Designing a minibinder for an LprI-like protein

The starting design is an 83-residue minibinder that rests two helices against its target, the lysozyme inhibitor LprI-like N-terminal domain-containing protein of Enterovibrio nigricans.

Target sequence: MRMSWLVLFMGSLSSFAAIGVEKSTLLECYKTNETHVEVTACLDNHLSVAESSLQDTQSKLSDRMSELDNISSHGHAAVSANQAFEEFSVWRDKQCKLVEATFASGSGSGQAYLNCMIDVTNEQISRLNHLMGNKE

Starting binder sequence: SPNLSPEEREELRKILEIIPKIQWITIKALIKILNEVEEEIERNHHHHNEYQRQLEQLRRALITIIEAIIFARMFDVSVLDNL

Co-folded model of the target and the binder:
């Protein structure tokens, strides 16, 4: 009986078949928490984990650039990497503050900021891993 | 709007304050439905049939709708005080 209702419901929604959105930290936090405050705390924790992973990835890249500088007579790769890391941090904050502002800085907009920070941080981790030849 | 009396503005404010609560209830109800769909997908995953395809399409549609409502809910009634 429930399965028959699902089939009828699916027939009415077929026109809304969207591009596959497979994972979202925001959705996962809503699935696993009962209150707005708990969802915000869930996002804070995910951001903390993502930032720790970013810091680890940046340290590895900085170490590799220092080794390259020791081989190279010009020795500028580590400075370039560290400057890029600092500028990324500044840009990310401004970008995600912009995202937050699209919600008129309302009380719920902080989750938009946190979700943006998580997504952008994970994308940067992927970019830096690619530079190092990692598939992570 | 400049054409509303003080009583009409307060009544509109009360109505707009209810919308985020309705959106929250809707999100949680849709997540409950999504969980049921995901459980059925898991029970049927060995069959690669049209029913499985329809379930996976429904899952994706539900996720899209839920996320749209989550983002819409982030816009709160304080915006009206600035208009």
């Amino acid at each position: 009986m429930r399965m028959s209702w699902l089939v009828l419901f699916m027939g009415s929604l077929s026109s809304f078949a969207a591009i596959g959105v497979e994972k979202s930290t925001l959705l996962e936090c809503y699935k696993t928490n009962e209150t707005h405050v708990e969802v915000t705390a869930c996002l804070d924790n995910h951001l903390s984990v993502a930032e720790s992973s970013l810091q680890d990835t940046q340290s590895k890249l900085s170490d590799r650039m220092s080794e390259l500088d020791n081989i190279s007579s010009h020795g500028h790769a580590a400075v370039s990497a560290n400057q890029a890391f600092e500028e990324f941090s500044v840009w990310r904050d401004k970008q995600c503050k912009l995202v937050e502002a699209t919600f008129a800085s309302g009380s719920g907009s902080g989750q938009a900021y946190l979700n943006c920070m998580i997504d952008v941080t994970n994308e940067q981790i992927s970019r830096l891993n690619h530079l190092m030849g990692n598939k992570e | 709007s400049p054409n509303l009396s003080p009583e009409e503005r307060e009544e509109l404010r009360k109505i707009l304050e209810i919308i985020p609560k309705i959106q929250w209830i809707t999100i949680k109800a849709l997540i409950k439905i999504l969980n049921e769909v995901e459980e059925e997908i898991e029970r049927n995953h060995h069959h690669h049939n049209e029913y499985q395809r329809q379930l996976e399409q429904l899952r994706r549609a539900l996720i899209t709708i839920i996320e749209a409502i989550i983002f819409a809910r982030m816009f709160d009634v304080s915006v009206l005080d600035n208009l």

From the binder's first helix, Trp24, Lys28 and Ile31 gather around target Tyr30, while Glu38 forms a salt bridge with target Lys31. From the second, Ile70, Phe71, Met74 and Phe75 cover a hydrophobic patch that includes target Leu26 and Phe103. All structures and binding outcomes here come from computation, not from laboratory measurement. Mutations always refer to the binder, and each variant is compared with the parent sequence, the best design up to that point.

1. Problem: Does E36K/L55F/F71E reduce the binder's predicted affinity for the target? Solution: Yes, it seems to decrease, and no reliable bound structure emerges. Binder Glu36 and Leu55 have no lasting target contacts, whereas Phe71 lies against target Leu26 and Phe103. A charge may be costly on that nonpolar surface, though the three mutations cannot be separated.

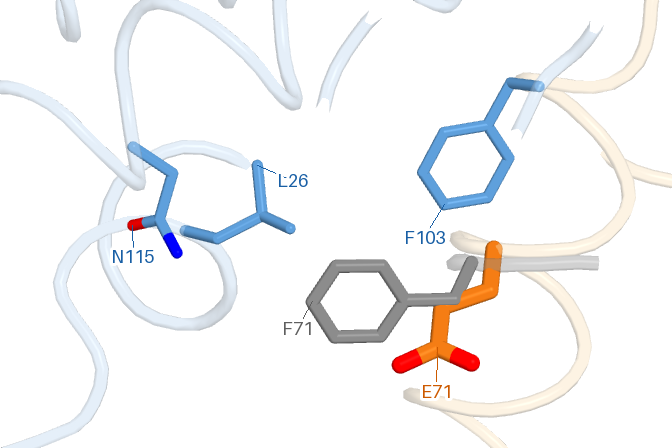
F71E near target Leu26, Phe103 and Asn115, with the old side chain gray, the new one orange and target residues blue. Each close-up shows one of several predicted models, with close polar atoms joined by dashes; the text follows the consensus of the predictions, so the two can differ.

2. Problem: Is the L34I/R60E/R73K variant expected to bind less well than the parent sequence? Solution: Yes, weaker binding is predicted, with an uncertain placement. In the parent, binder Leu34 grazes target Lys31, Arg60 has no stable partner, and Arg73 hydrogen-bonds to target His36. The shorter lysine might miss that bond, but either accompanying mutation could also matter.

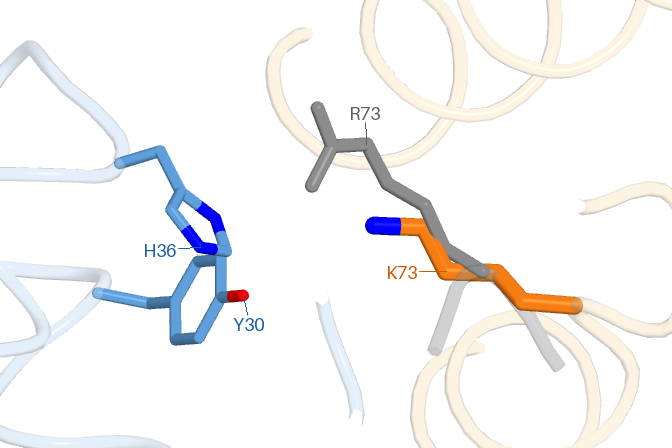
R73K beside target Tyr30 and His36, with the variant overlaid on the earlier pose.

3. Problem: Is modelled binding impaired by R60M/A61Q/E67R? Solution: Yes, impaired, and the binder finds no dependable position. Of the three original residues, only Glu67 consistently engages the target, through a hydrogen bond to Ser24. Arginine reverses the charge and cannot accept that bond, a possible but unisolated cause.

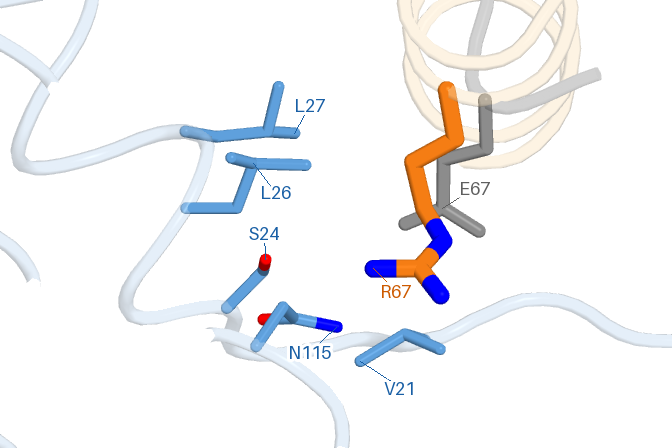
E67R among target Val21, Ser24, Leu26 and Leu27.

4. Problem: Predicted gain, loss or no change from E67I/I70S/F71P? Solution: A large loss, leaving no credible docking. The mutations replace binder Glu67's link to target Ser24 and the residues that cover target Leu26, Tyr30 and Phe103. Serine offers little hydrophobic surface and proline tends to disrupt helices, so several effects may add up.

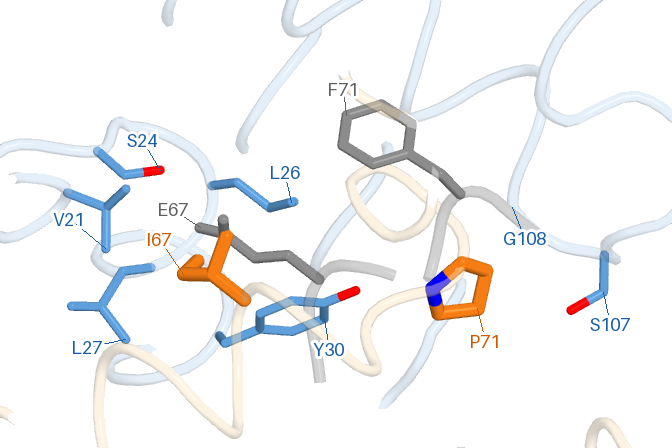
F71P and E67I near target Ser24, Leu26, Leu27 and Tyr30.

5. Problem: Does L34K reduce the binder's computed affinity? Solution: Yes, it seems to fall sharply, and the binding arrangement becomes uncertain. Binder Leu34 only brushes target Lys31, so lost packing hardly explains the size of the drop. A new positive charge may repel that lysine, close to its salt bridge with binder Glu38.

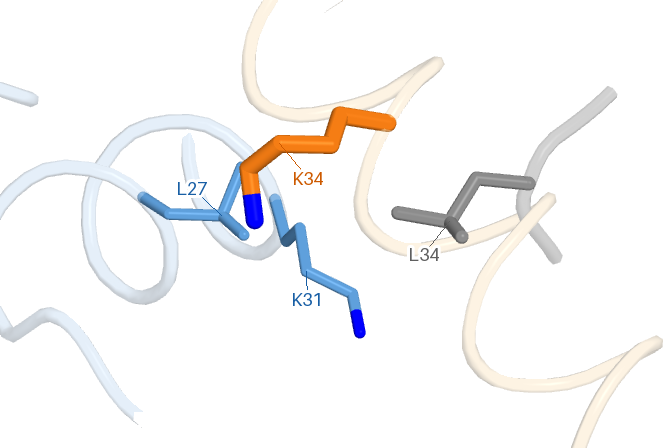
L34K beside target Leu27 and Lys31, with the variant superimposed on the earlier pose.

6. Problem: Is the I63V/R73H/M74Q variant expected to bind less well than the parent sequence? Solution: Yes, weaker binding is predicted, without a trustworthy complex. Binder Ile63 covers target Val21 and Leu27, Arg73 bonds to target His36, and Met74 nestles among target Leu26, Phe103, Gly108, Gln111 and Ala112. Putting a polar amide in methionine's pocket is a plausible cost, although shortening the other two side chains could contribute.

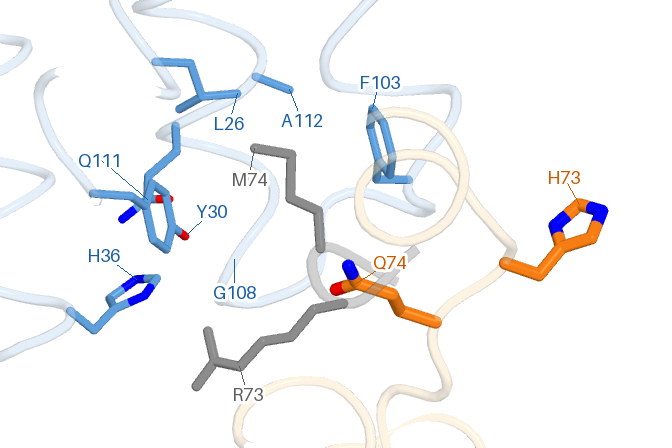
M74Q and R73H near target Leu26, His36, Phe103 and Gln111, with the variant overlaid on the earlier pose.

7. Problem: Is predicted binding impaired by F71Q? Solution: Yes, impaired, and the model cannot place the binder with confidence. This mutation stands alone, suggesting that the starting design relies on Phe71's ring lying against target Leu26 and Phe103, and that glutamine is a poor substitute in this setting.

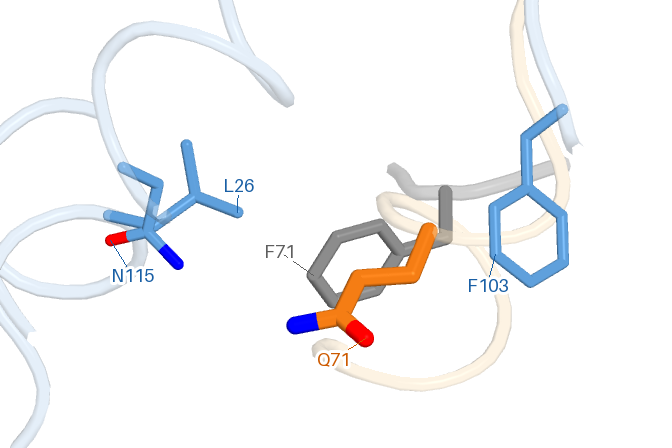
F71Q beside target Leu26, Phe103 and Asn115.

8. Problem: Gain, loss or no change in computed binding from W24V? Solution: A large loss, with no convincing bound position. Binder Trp24 spreads its broad ring over target Tyr30, Glu34 and Thr35. Valine is hydrophobic too, but probably far too small to span that surface. The parent sequence is still the starting design.

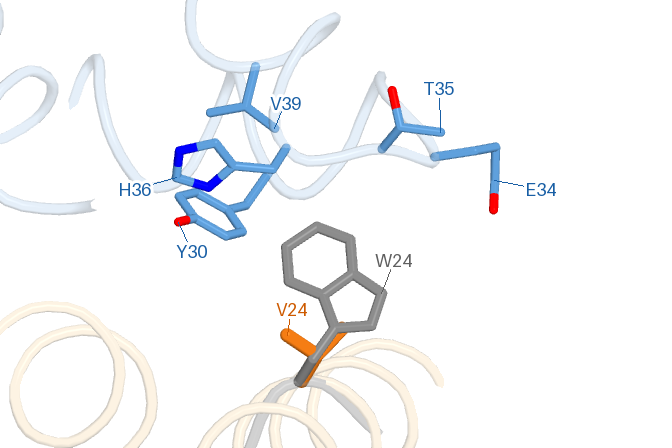
W24V near target Tyr30, Glu34, Thr35 and His36, with the variant placed on the earlier pose.

9. Problem: Does D76N reduce the binder's predicted affinity? Solution: No, it seems to increase greatly. Binder Asp76 sits against target Gly106, whereas Asn76 keeps no regular contact. The binder shifts, and its Ser78 now hydrogen-bonds to the backbone of target Phe103 and rests against Ala104 and Gly106. Removing a negative charge beside this loop may allow a better seating. D76N joins the parent sequence.

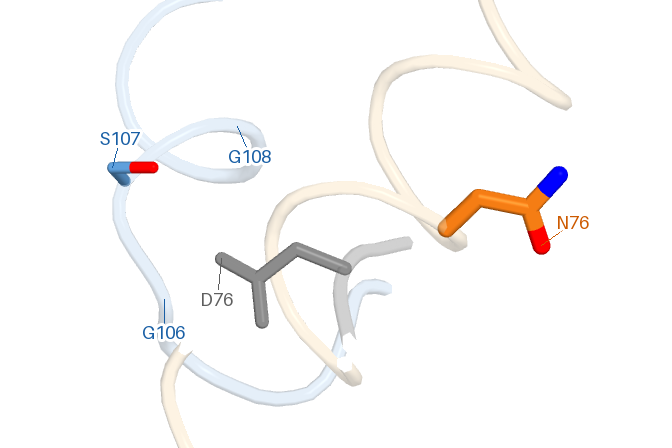
D76N beside target Gly106, Ser107 and Gly108.

10. Problem: Is the R73Y variant expected to bind less well than the parent sequence? Solution: No; better binding is predicted. In the shifted complex, binder Arg73 merely skims target Tyr30 and His36. Tyr73 makes a hydrogen bond to His36, perhaps because its rigid ring holds the hydroxyl at a suitable reach. Binder Met74 loses its contact with target Leu26, but R73Y is carried forward.

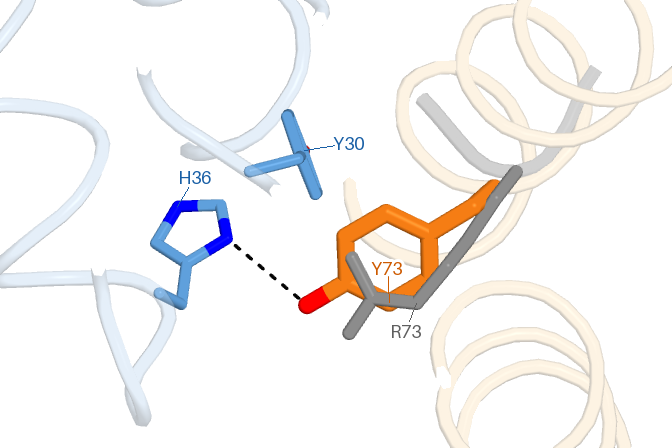
R73Y beside target Tyr30 and His36.

11. Problem: Is modelled binding impaired by V79F? Solution: No, it's preserved. Valine and phenylalanine alike make only glancing contact with target Ala104, so the extra bulk apparently finds nothing to fill. Binder Met74 regains target Leu26 without a clear benefit, and the parent keeps Val79.

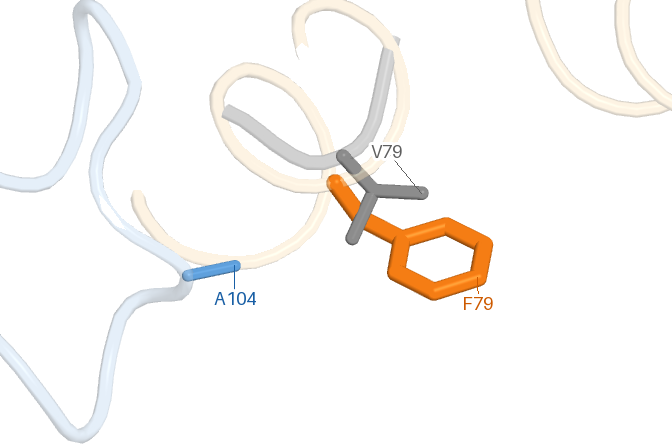
V79F beside target Ala104.

12. Problem: Predicted gain, loss or no change from L34F? Solution: No real change. Binder Leu34 by now packs against target Lys31, while Phe34 lies against target Leu27 instead. Binder Ile33, Asn35 and Arg60 pick up target Phe9, Lys31 and Glu22, respectively. However, binder Trp24 and Tyr73 lose contacts with target His36, and binder Ile31 leaves target Leu27. These exchanges seem to cancel, and Leu34 stays.

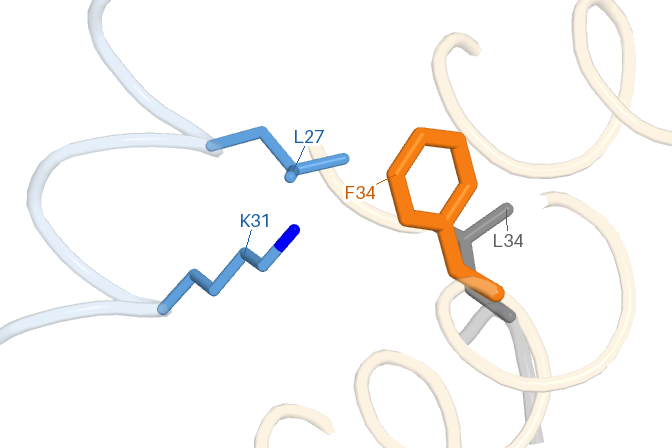
L34F near target Leu27 and Lys31.

13. Problem: Does E38D reduce the binder's computed affinity? Solution: No, it seems steady. The shorter aspartate gives up Glu38's salt bridge and hardly reaches target Lys31. Binder Leu34 also loses that lysine, while binder Asp81 meets target Gly106. The bridge appears dispensable here, though the parent retains Glu38.

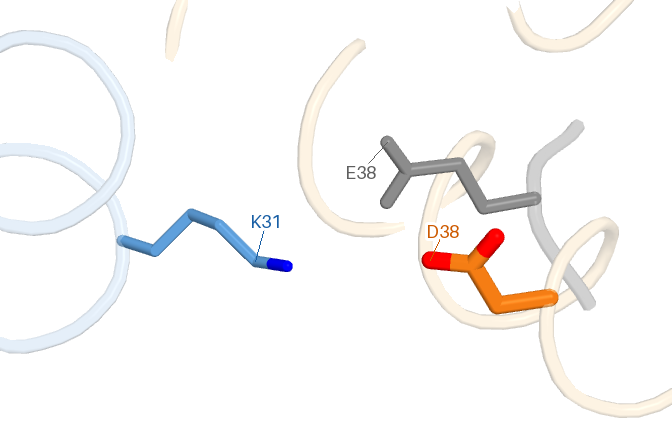
E38D beside target Lys31.

14. Problem: Is the E8Q/P20I/E67L variant expected to bind less well than the parent sequence? Solution: No; better binding is predicted. Binder positions 8 and 20 have no persistent target contact before or after. Leu67 trades glutamate's hydrogen bond to target Ser24 for packing against target Phe16 and Leu27, and binder Ile63 gains target Val21. Leucine plausibly suits this nonpolar patch, but replacing Pro20 could also steady the first helix, so credit remains with the set. All three enter the parent sequence.

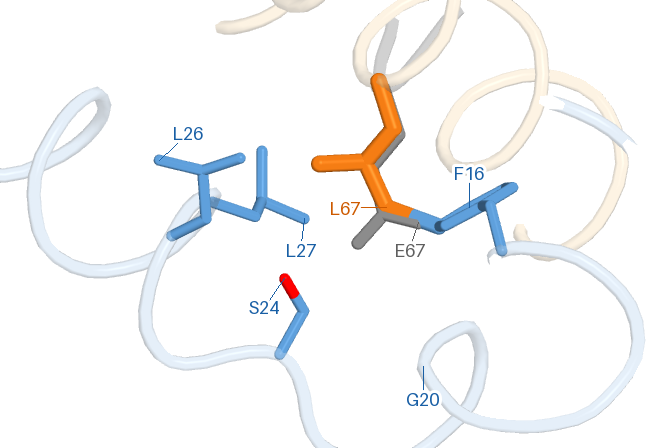
E67L near target Phe16, Ser24 and Leu27, with the old binder overlaid on the new pose.

15. Problem: Is predicted binding impaired by I70F? Solution: Yes, severely, and no reliable complex is found. Binder Ile70 fits against target Leu26 and Tyr30 in the middle of the interface. Phenylalanine keeps the hydrophobic character, so the likely trouble is shape: its larger, flat ring may crowd the site. Ile70 stays.

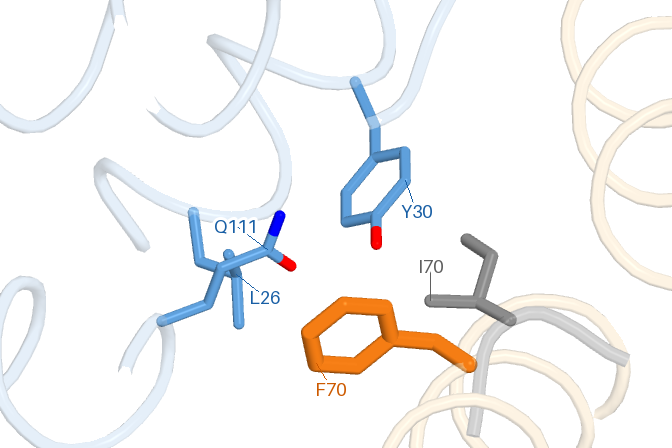
I70F among target Leu26, Tyr30 and Gln111.

16. Problem: Gain, loss or no change in modelled binding from F71N? Solution: Essentially no change. Asn71 still touches target Phe103 but gives up Leu26, while binder Asn82 gains a hydrogen bond to the backbone of target Ser105. The contrast with F71Q may mean that the improved parent depends less on this ring, although the two amides are never compared in the same background. Phe71 is retained.

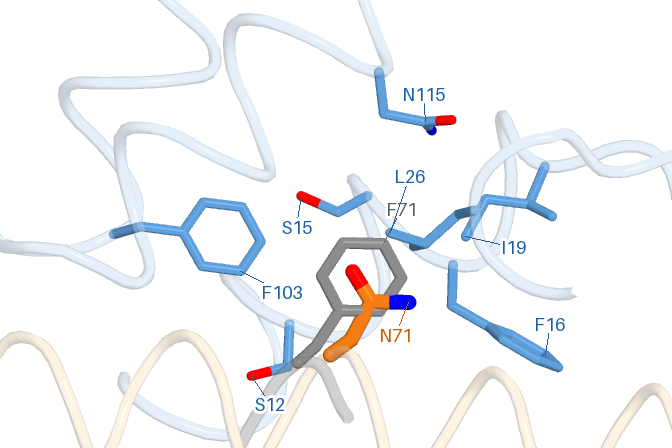
F71N near target Phe16, Leu26, Phe103 and Asn115.

17. Problem: Does E17R reduce the binder's predicted affinity? Solution: No, it seems steady. Neither glutamate nor arginine at this first-helix position holds a contact with the target, which probably explains why reversing the charge matters so little. The mutation is not adopted.

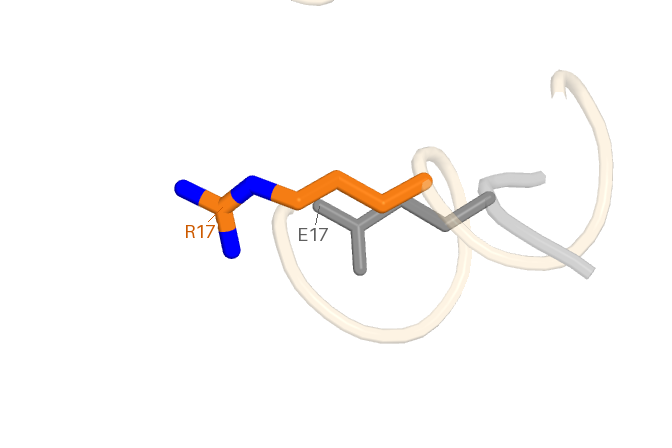
E17R, with no target residue close enough to be drawn.

The best design overall is variant 14, carrying E8Q/P20I/E67L/R73Y/D76N. It is predicted to bind far better than the starting design, with a confidently modelled interface.

Final binder sequence: SPNLSPEQREELRKILEIIIKIQWITIKALIKILNEVEEEIERNHHHHNEYQRQLEQLRRALITIILAIIFAYMFNVSVLDNL

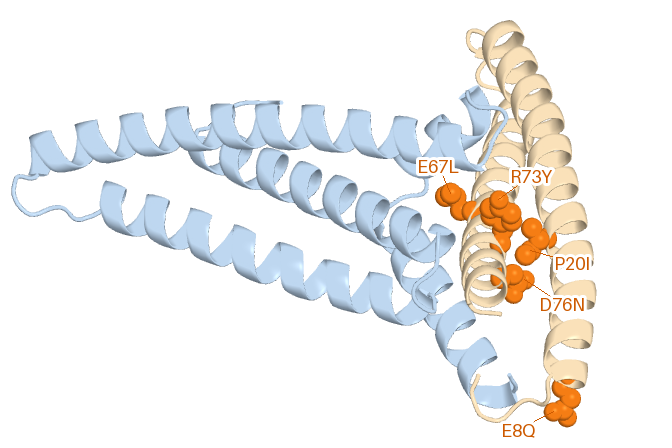
The final complex, with the target pale blue, the binder pale orange and side chains that differ from the start as orange spheres.

For this target, the predictions favor a closely fitted hydrophobic center. That means a broad aromatic at binder position 24, over target Tyr30 through His36, and an isoleucine-sized side chain at 70, against target Leu26 and Tyr30. Binder Met74 fills the pocket beside target Phe103, and Leu67 extends the packing to target Phe16 and Leu27, although neither position is tested alone. Position 34 accepts leucine or phenylalanine. Phe71 matters in the starting design but can give way to asparagine in the improved one.

Around that center, the predictions favor tyrosine at binder position 73, bonding to target His36, and neutral asparagine at 76. In the final model, binder Ser78, Asp81 and Asn82 hydrogen-bond along the target's Phe103 to Ser109 stretch, largely to its backbone. The predictions argue against a small side chain at 24, a bulky ring at 70, lysine at 34 and aspartate at 76. The substitutions tried at 17, 38 and 79 leave predicted binding about the same.